# An antibody Fv against the His-Xaa-Ser system protein HxsD

The target, HxsD from Kosakonia: MNYINRISSNPWDYTLYQIIDGGFVLKVIFSEGVYKVDIERYFLFAADEIIKPLDAEYMKVLLESIRCDYARFQSQEITKESVSDWLCYCG

The starting Fv, numbered sequentially along each chain: VH: QVQLVQSGAEVVKPGASVKVSCKASGYTFTYIIIHWVRQAPGQGLEWIGSILTFFRKINYAQKFQGRATLTVDTSISTAYMELSRLRSDDTAVYYCTRQDFRYNNGPGVWGKGTTVTVSS VL: DIVMTQTPLSLSVTPGQPASISCKSSQSLLRTNGNSYLSWYLQKPGQSPQSLIYKASNRYSGVPDRFSGSGSGTDFTLKISRVEAEDVGVYYCGQNPLFTITFGSGTKVEIK

This is the structural model for those sequences.
């Protein structure tokens, strides 16, 4: 059984999901371009890469890192479709 | 006990394609990342790309973008690397190595390598 | 694009003596969780690579304790406290934050 559980979120900011057997999916909201359009991006993290998933200050620092230095996290990015398929797969 | 078994040596002509396989035995294919690495004669290690068996997550080194294609067949726990439009400087030993996505403890198991020779 | 620079390019060591290999990254490898994702590999003559160290200082199971890794951020060191004949080969560092690997150019270790 492969469940993704929402474990923390902040509206218009992020949503953190935990994968049952370990690891995380992190949805991050970006405001991009001159039009200020909100873009959702999803990132995979290993279990030991997010140490304090319920700590607001810890998550704030991580989110700043992702938004300010997106290139360092780009290899971890997945599509929204991949996340949807995972939820469907787990039923 | 955990092994990665790679396909046998290949001799191919310039302009052709080659497809190398890497079968994971002794463990489940769930949550693994397969990296592909090559080594030309007398040269160092060169990363080609990686594929995560779930999430349809594939990464390529920029040098190989558009020429390398990574796939998996989960029913037989096998990963594939295909390299197209081969040149003589693609002659190398091609390795697969596995890493567990969940723990980020690096690649821990290596295949024995597949020698690909590109010869006119 | 991260560049991994290894020094020296080669070294000859008398059996039983220590050896030290340096790996320097063009960018910090330190992540928010406090880990630096730097690995060390050994390729013995005629063999596939084998993994020695992950996260800068953690030995893989079965790796002798004479191998130790250290460093953080941009500067990393692999030490072999007493080099044995079976330790000959080419040592590579590589940054591996999960889905990618960037290798150093390698350091050849020989027995004198």
């Amino acid at each position: 059984m492969n469940y993704i559980n929402r474990i923390s979120s902040n509206p218009w900011d992020y949503t953190l999901y935990q994968i049952i057997d370990g690891g995380f999916v992190l949805k991050v909201i970006f405001s991009e371009g001159v039009y200020k359009v909100d873009i959702e991006r999803y990132f995979l993290f290993a279990a030991d890469e997010i140490i304090k998933p319920l700590d607001a200050e810890y998550m704030k620092v991580l989110l700043e890192s992702i938004r300010c230095d997106y290139a360092r996290f780009q290899s971890q990015e997945i599509t929204k479709e991949s996340v949807s398929d995972w939820l469907c797969y787990c039923g | 006990q955990v092994q990665l078994v790679q396909s046998g040596a290949e001799v191919v002509k310039p302009g052709a394609s080659v497809k190398v396989s890497c079968k994971a035995s002794g463990y489940t294919f769930t949550y693994i990342i397969i990296h592909w690495v090559r080594q030309a004669p007398g040269q160092g290690l060169e990363w080609i790309g990686s594929i995560l068996t779930f999430f349809r997550k594939i990464n390529y080194a920029q040098k190989f973008q558009g020429r390398a294609t990574l796939t998996v067949d989960t029913s037989i726990s096998t990963a594939y690397m295909e390299l197209s439009r081969l040149r003589s400087d693609d002659t190398a030993v091609y390795y697969c190595t596995r890493q567990d996505f969940r723990y980020n403890n690096g690649p821990g198991v290596w295949g024995k390598g597949t020698t690909v020779t590109v010869s006119s | 694009d991260i560049v991994m620079t290894q020094t020296p390019l080669s070294l000859s060591v008398t059996p039983g003596q220590p050896a030290s290999i340096s790996c320097k990254s063009s960018q910090s490898l330190l992540r928010t969780n406090g880990n630096s994702y730097l690995s060390w590999y050994l390729q013995k003559p005629g063999q596939s690579p084998q993994s020695l160290i992950y996260k800068a200082s953690n030995r893989y199971s079965g790796v002798p304790d004479r191998f130790s890794g250290s460093g953080s951020g941009t500067d990393f060191t692999l030490k072999i406290s007493r080099v044995e004949a079976e330790d000959v080969g080419v040592y590579y560092c590589g940054q591996n934050p999960l889905f990618t690997i960037t290798f150093g150019s390698g350091t050849k270790v020989e027995i004198k």

Every structure and effect on binding described here came from computation, not experiment.

## CDR-L1 and CDR-H3

We began with VL L30G, and what we got was no real shift in predicted binding. Leucine and glycine both hydrogen-bonded to target R72 through their backbone, so the side chain seemed dispensable. The starting design remained the incumbent.

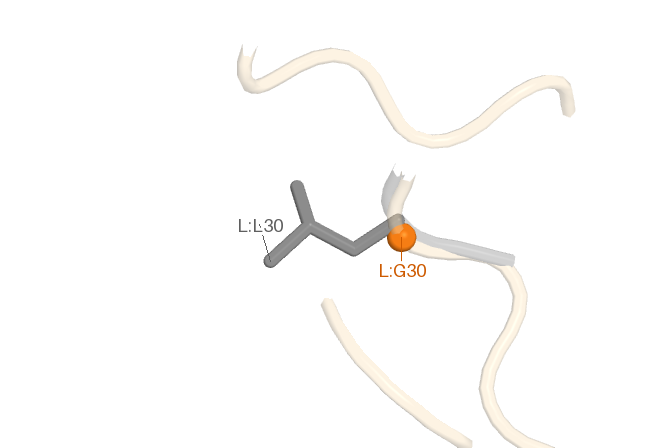
VL L30G, with no target residue near enough to draw; close-ups show old side chains gray, new ones orange and target residues blue. The close-ups each come from a single predicted structure, whose polar contacts are dashed; some don't hold up in repeat predictions, and the text doesn't count them.

In the mutant pairing VH N104D with VL L29I, the modelled interaction was weakened. N104 had hydrogen-bonded to target E49, whereas aspartate lay against target D48, plausibly repelling it. Either residue at VL 29 only grazed target R72. New contacts with target S65 and S75 did not compensate.

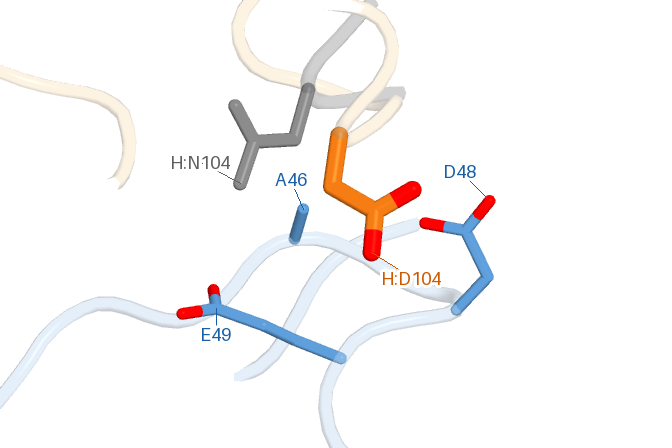
VH N104D beside target A46, D48 and E49.

Under VH R102L and VL R31T, predicted affinity went down. Leucine kept the backbone hydrogen bond to target A47 and the packing on D21, adding G22. Threonine, however, lost the arginine's hydrogen bonds to target Q76 and the R72 backbone, making it the likelier culprit.

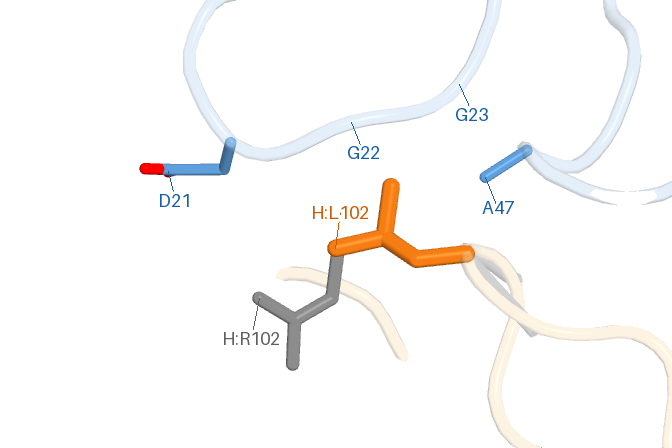
VH R102L with target D21, G22, G23 and A47.

## CDR-H1 and the loops facing target D48

Introduced into the incumbent, VH Y31R produced a gain in predicted binding. Tyrosine had hydrogen-bonded to target N2 and packed on I19 and D21. Arginine instead hydrogen-bonded to the target I20 backbone, and its charge may have suited the acidic D21 nearby. Elsewhere, VH N104 settled against target E49 and VH R102 left D21. This mutant became the incumbent.

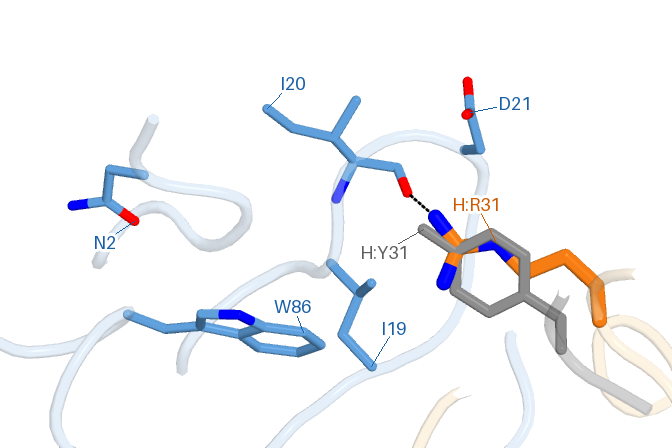
VH Y31R among target N2, I19, I20, D21 and W86.

Next, VL Y37F with K55R: predicted binding down against the incumbent. Arginine preserved the lysine's salt bridge to target D48, but phenylalanine lost the tyrosine's faint touch on D48 and E49. Packing by other residues on target E49 and I51 also disappeared, so keeping the charge pair was apparently not enough.

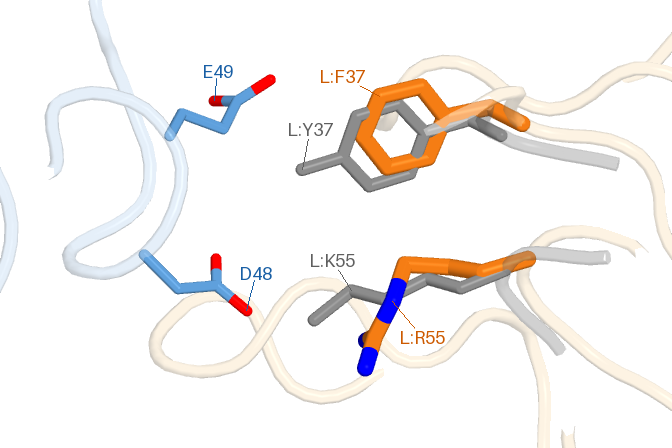
VL K55R and Y37F near target D48 and E49.

Trying VH R31F gave us a decline in predicted binding. Phenylalanine packed on target I19 but gave up the hydrogen bond to I20, while VH N104 lost its contacts with target D48 and E49. Arginine had now beaten both aromatic residues, suggesting that a flexible, charged donor suited this spot better than a ring.

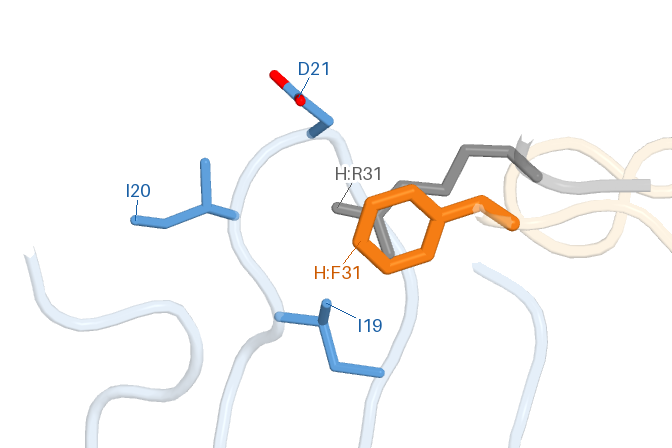
VH R31F with target I19, I20 and D21.

With VH I32T and VL N96S, the computed interaction was weakened. Neither position held a steady target contact before or after, yet the Fv adopted a different pose. The contacts left this unexplained.

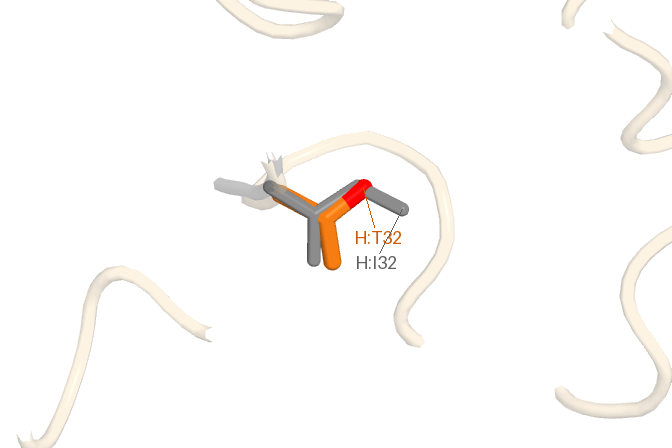
VH I32T, with the old binder laid onto the new pose and no target residue near enough to draw.

Under VH L52V and VL Y37F, expected affinity fell steeply. L52 had only brushed target L44, and Y37 had brushed D48 and E49. The mutant could not be placed reliably on the target, leaving no contacts to interpret and no way to divide the blame.

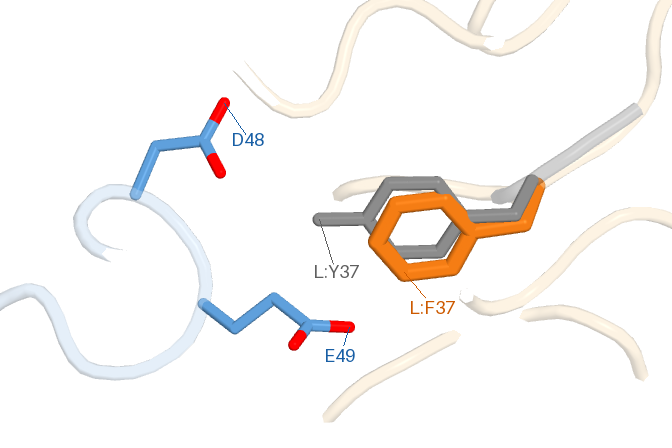
VL Y37F near target D48 and E49, with the mutant laid onto the earlier design's pose.

## Around target R72

Placed in the incumbent, VL R31M produced a large loss in predicted binding. Despite their like charges, the arginine had packed on target R72 and hydrogen-bonded to its backbone, as well as to Q76. Methionine cannot donate such bonds, and it ended up against target C88 in a different pose. The arginine had probably been holding the Fv in register.

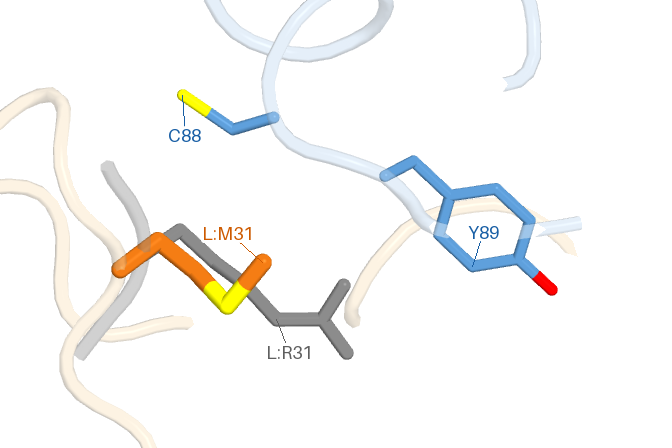
VL R31M with target C88 and Y89, the old binder laid onto the new pose.

Then VL S28Q with R31V: predicted binding far below the incumbent's. S28 had made a backbone hydrogen bond to target R72, which glutamine scarcely reached, and valine kept none of the arginine's contacts. The pose shifted, and VL L30 lost its bond to R72 too. Threonine, methionine and valine at VL 31 had all accompanied losses, though only methionine was tested alone.

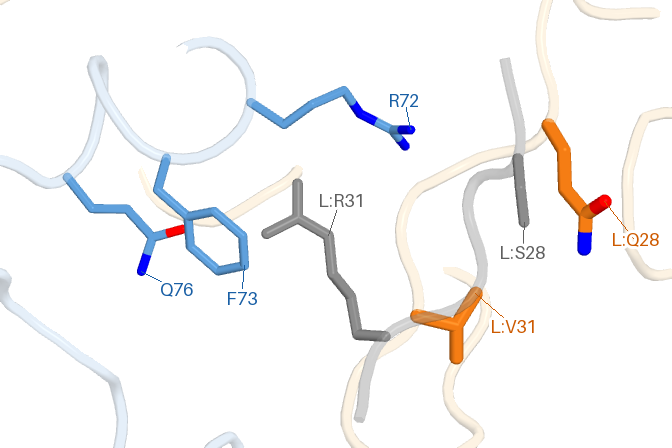
VL R31V and S28Q near target R72, F73 and Q76.

## The hydrophobic surfaces

When we introduced VH F55W and R102K, we got an improvement in predicted binding. F55 had packed on target L44, I78, S82, V83 and W86; tryptophan lay on I19, L44 and W86, while neighboring VH F54 left W86. Lysine retained the backbone bond to target A47. The broader ring may have fitted this nonpolar patch better, but neither mutation was isolated. Both were carried forward.

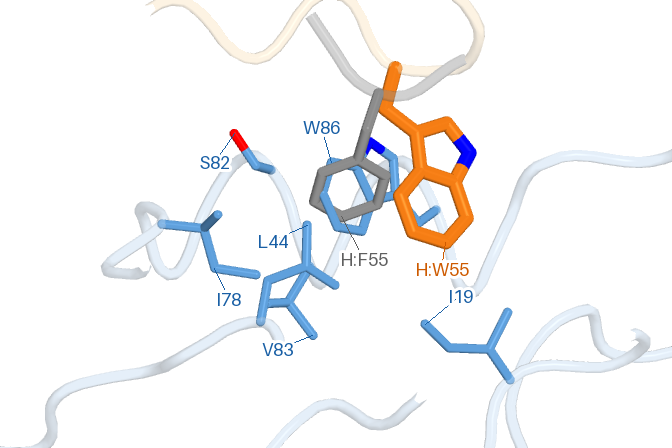
VH F55W among target I19, L44, I78, S82, V83 and W86.

In the VL T32Q mutant, the modelled interaction was essentially preserved. Glutamine kept threonine's packing on target Y58, V61 and L62 and added hydrogen bonds to the Y58 and L62 backbones. Those bonds may only have repaid the cost of burying an amide. T32 stayed.

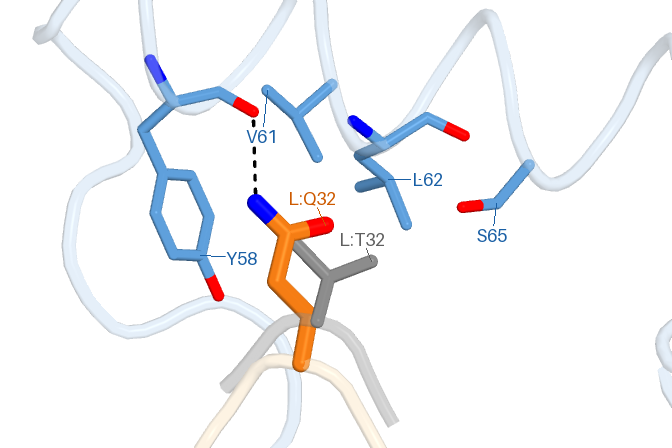
VL T32Q against target Y58, V61, L62 and S65.

Under VH F101R and VL K55G, predicted affinity dropped sharply. F101 had covered target I19, L44, F45 and A46. Arginine kept only I19 of these, hydrogen-bonding instead to target Y3 and the G22 backbone, while glycine erased the salt bridge to D48. Either the lost nonpolar packing or the lost charge pair could have been costly.

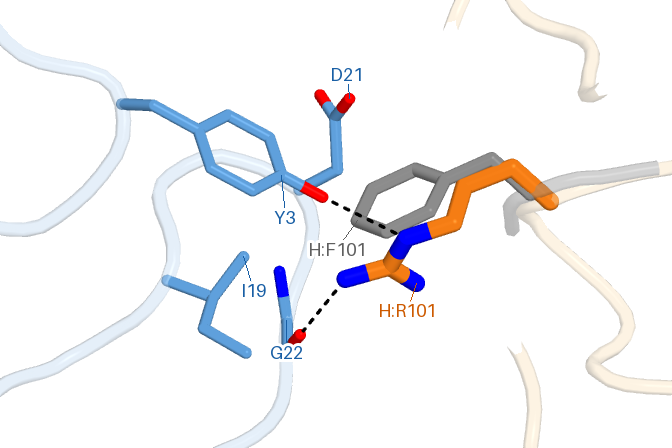
VH F101R with target Y3, I19, D21 and G22, the old binder laid onto the new pose.

Added to the incumbent, VL F99Y produced a large loss in computed binding. Tyrosine kept phenylalanine's packing on target L44 and Q76, touched S75 and hydrogen-bonded to the L44 backbone. But VH K57 lost its bond to target S75, and VL L30 and R31 lost theirs to R72. Accommodating one hydroxyl seemed to have pulled other anchors loose.

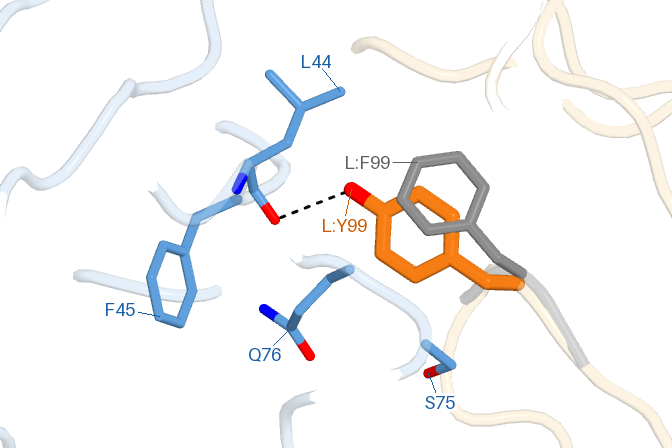
VL F99Y with target L44, F45, S75 and Q76.

## Target D48 and E49

Now VH F54E with N104S: predicted binding up against the incumbent. Neither residue at VH 54 made steady contact. Serine kept the asparagine's backbone bond to target D48 and its packing on E49, but traded a hydrogen bond with E49 for another with D48. A small neutral donor plausibly suited this acidic loop, although F54E may have contributed. We kept both.

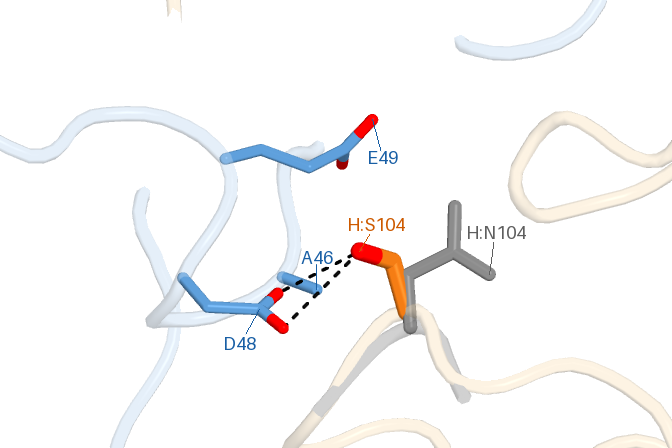
VH N104S beside target A46, D48 and E49.

Introducing VL N35W and Y37W brought a decline in predicted binding. Position 35 stayed clear of the target. W37 packed on target E49, which tyrosine had merely skimmed, but VH S104 lost its own packing there, perhaps crowded out by the larger ring.

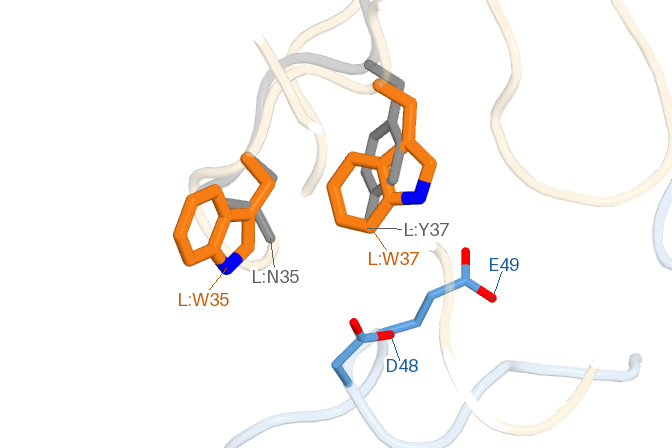
VL Y37W and N35W near target D48 and E49.

## The whole interface

The best design carried VH Y31R, F54E, F55W, R102K and N104S, with VL unchanged. Its modelled interface was confident, and its predicted binding far exceeded that of the start.

Its sequence: VH: QVQLVQSGAEVVKPGASVKVSCKASGYTFTRIIIHWVRQAPGQGLEWIGSILTEWRKINYAQKFQGRATLTVDTSISTAYMELSRLRSDDTAVYYCTRQDFKYSNGPGVWGKGTTVTVSS VL: DIVMTQTPLSLSVTPGQPASISCKSSQSLLRTNGNSYLSWYLQKPGQSPQSLIYKASNRYSGVPDRFSGSGSGTDFTLKISRVEAEDVGVYYCGQNPLFTITFGSGTKVEIK

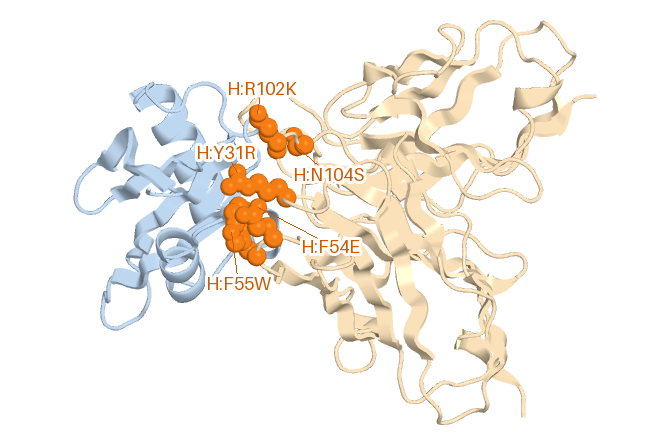
The final complex, target pale blue and binder pale orange, with side chains that differ from the start as orange spheres.

So what did the predictions favor? Over the target's nonpolar surface around I19, L44 and W86, they favored aromatic rings: tryptophan at VH 55 and phenylalanine at VH 101 and VL 99. At the edges, they favored arginine at VH 31, reaching the target I20 backbone, and at VL 31, gripping R72. VH K57, never varied, held the target S75 and E77 backbones.

Along the target's A47 to E49 loop, the preferred design offered a backbone bond from VH K102, a small neutral donor at VH 104 and a salt bridge from VL K55, although these positions changed only in paired mutations.

The predictions argued most clearly against a ring at VH 31, losing arginine at VL 31 and adding a hydroxyl at VL 99. More tentatively, they disfavored an acid at VH 104 and replacing VL Y37. A new hydrogen bond was no guarantee of a gain, particularly when established ones broke elsewhere.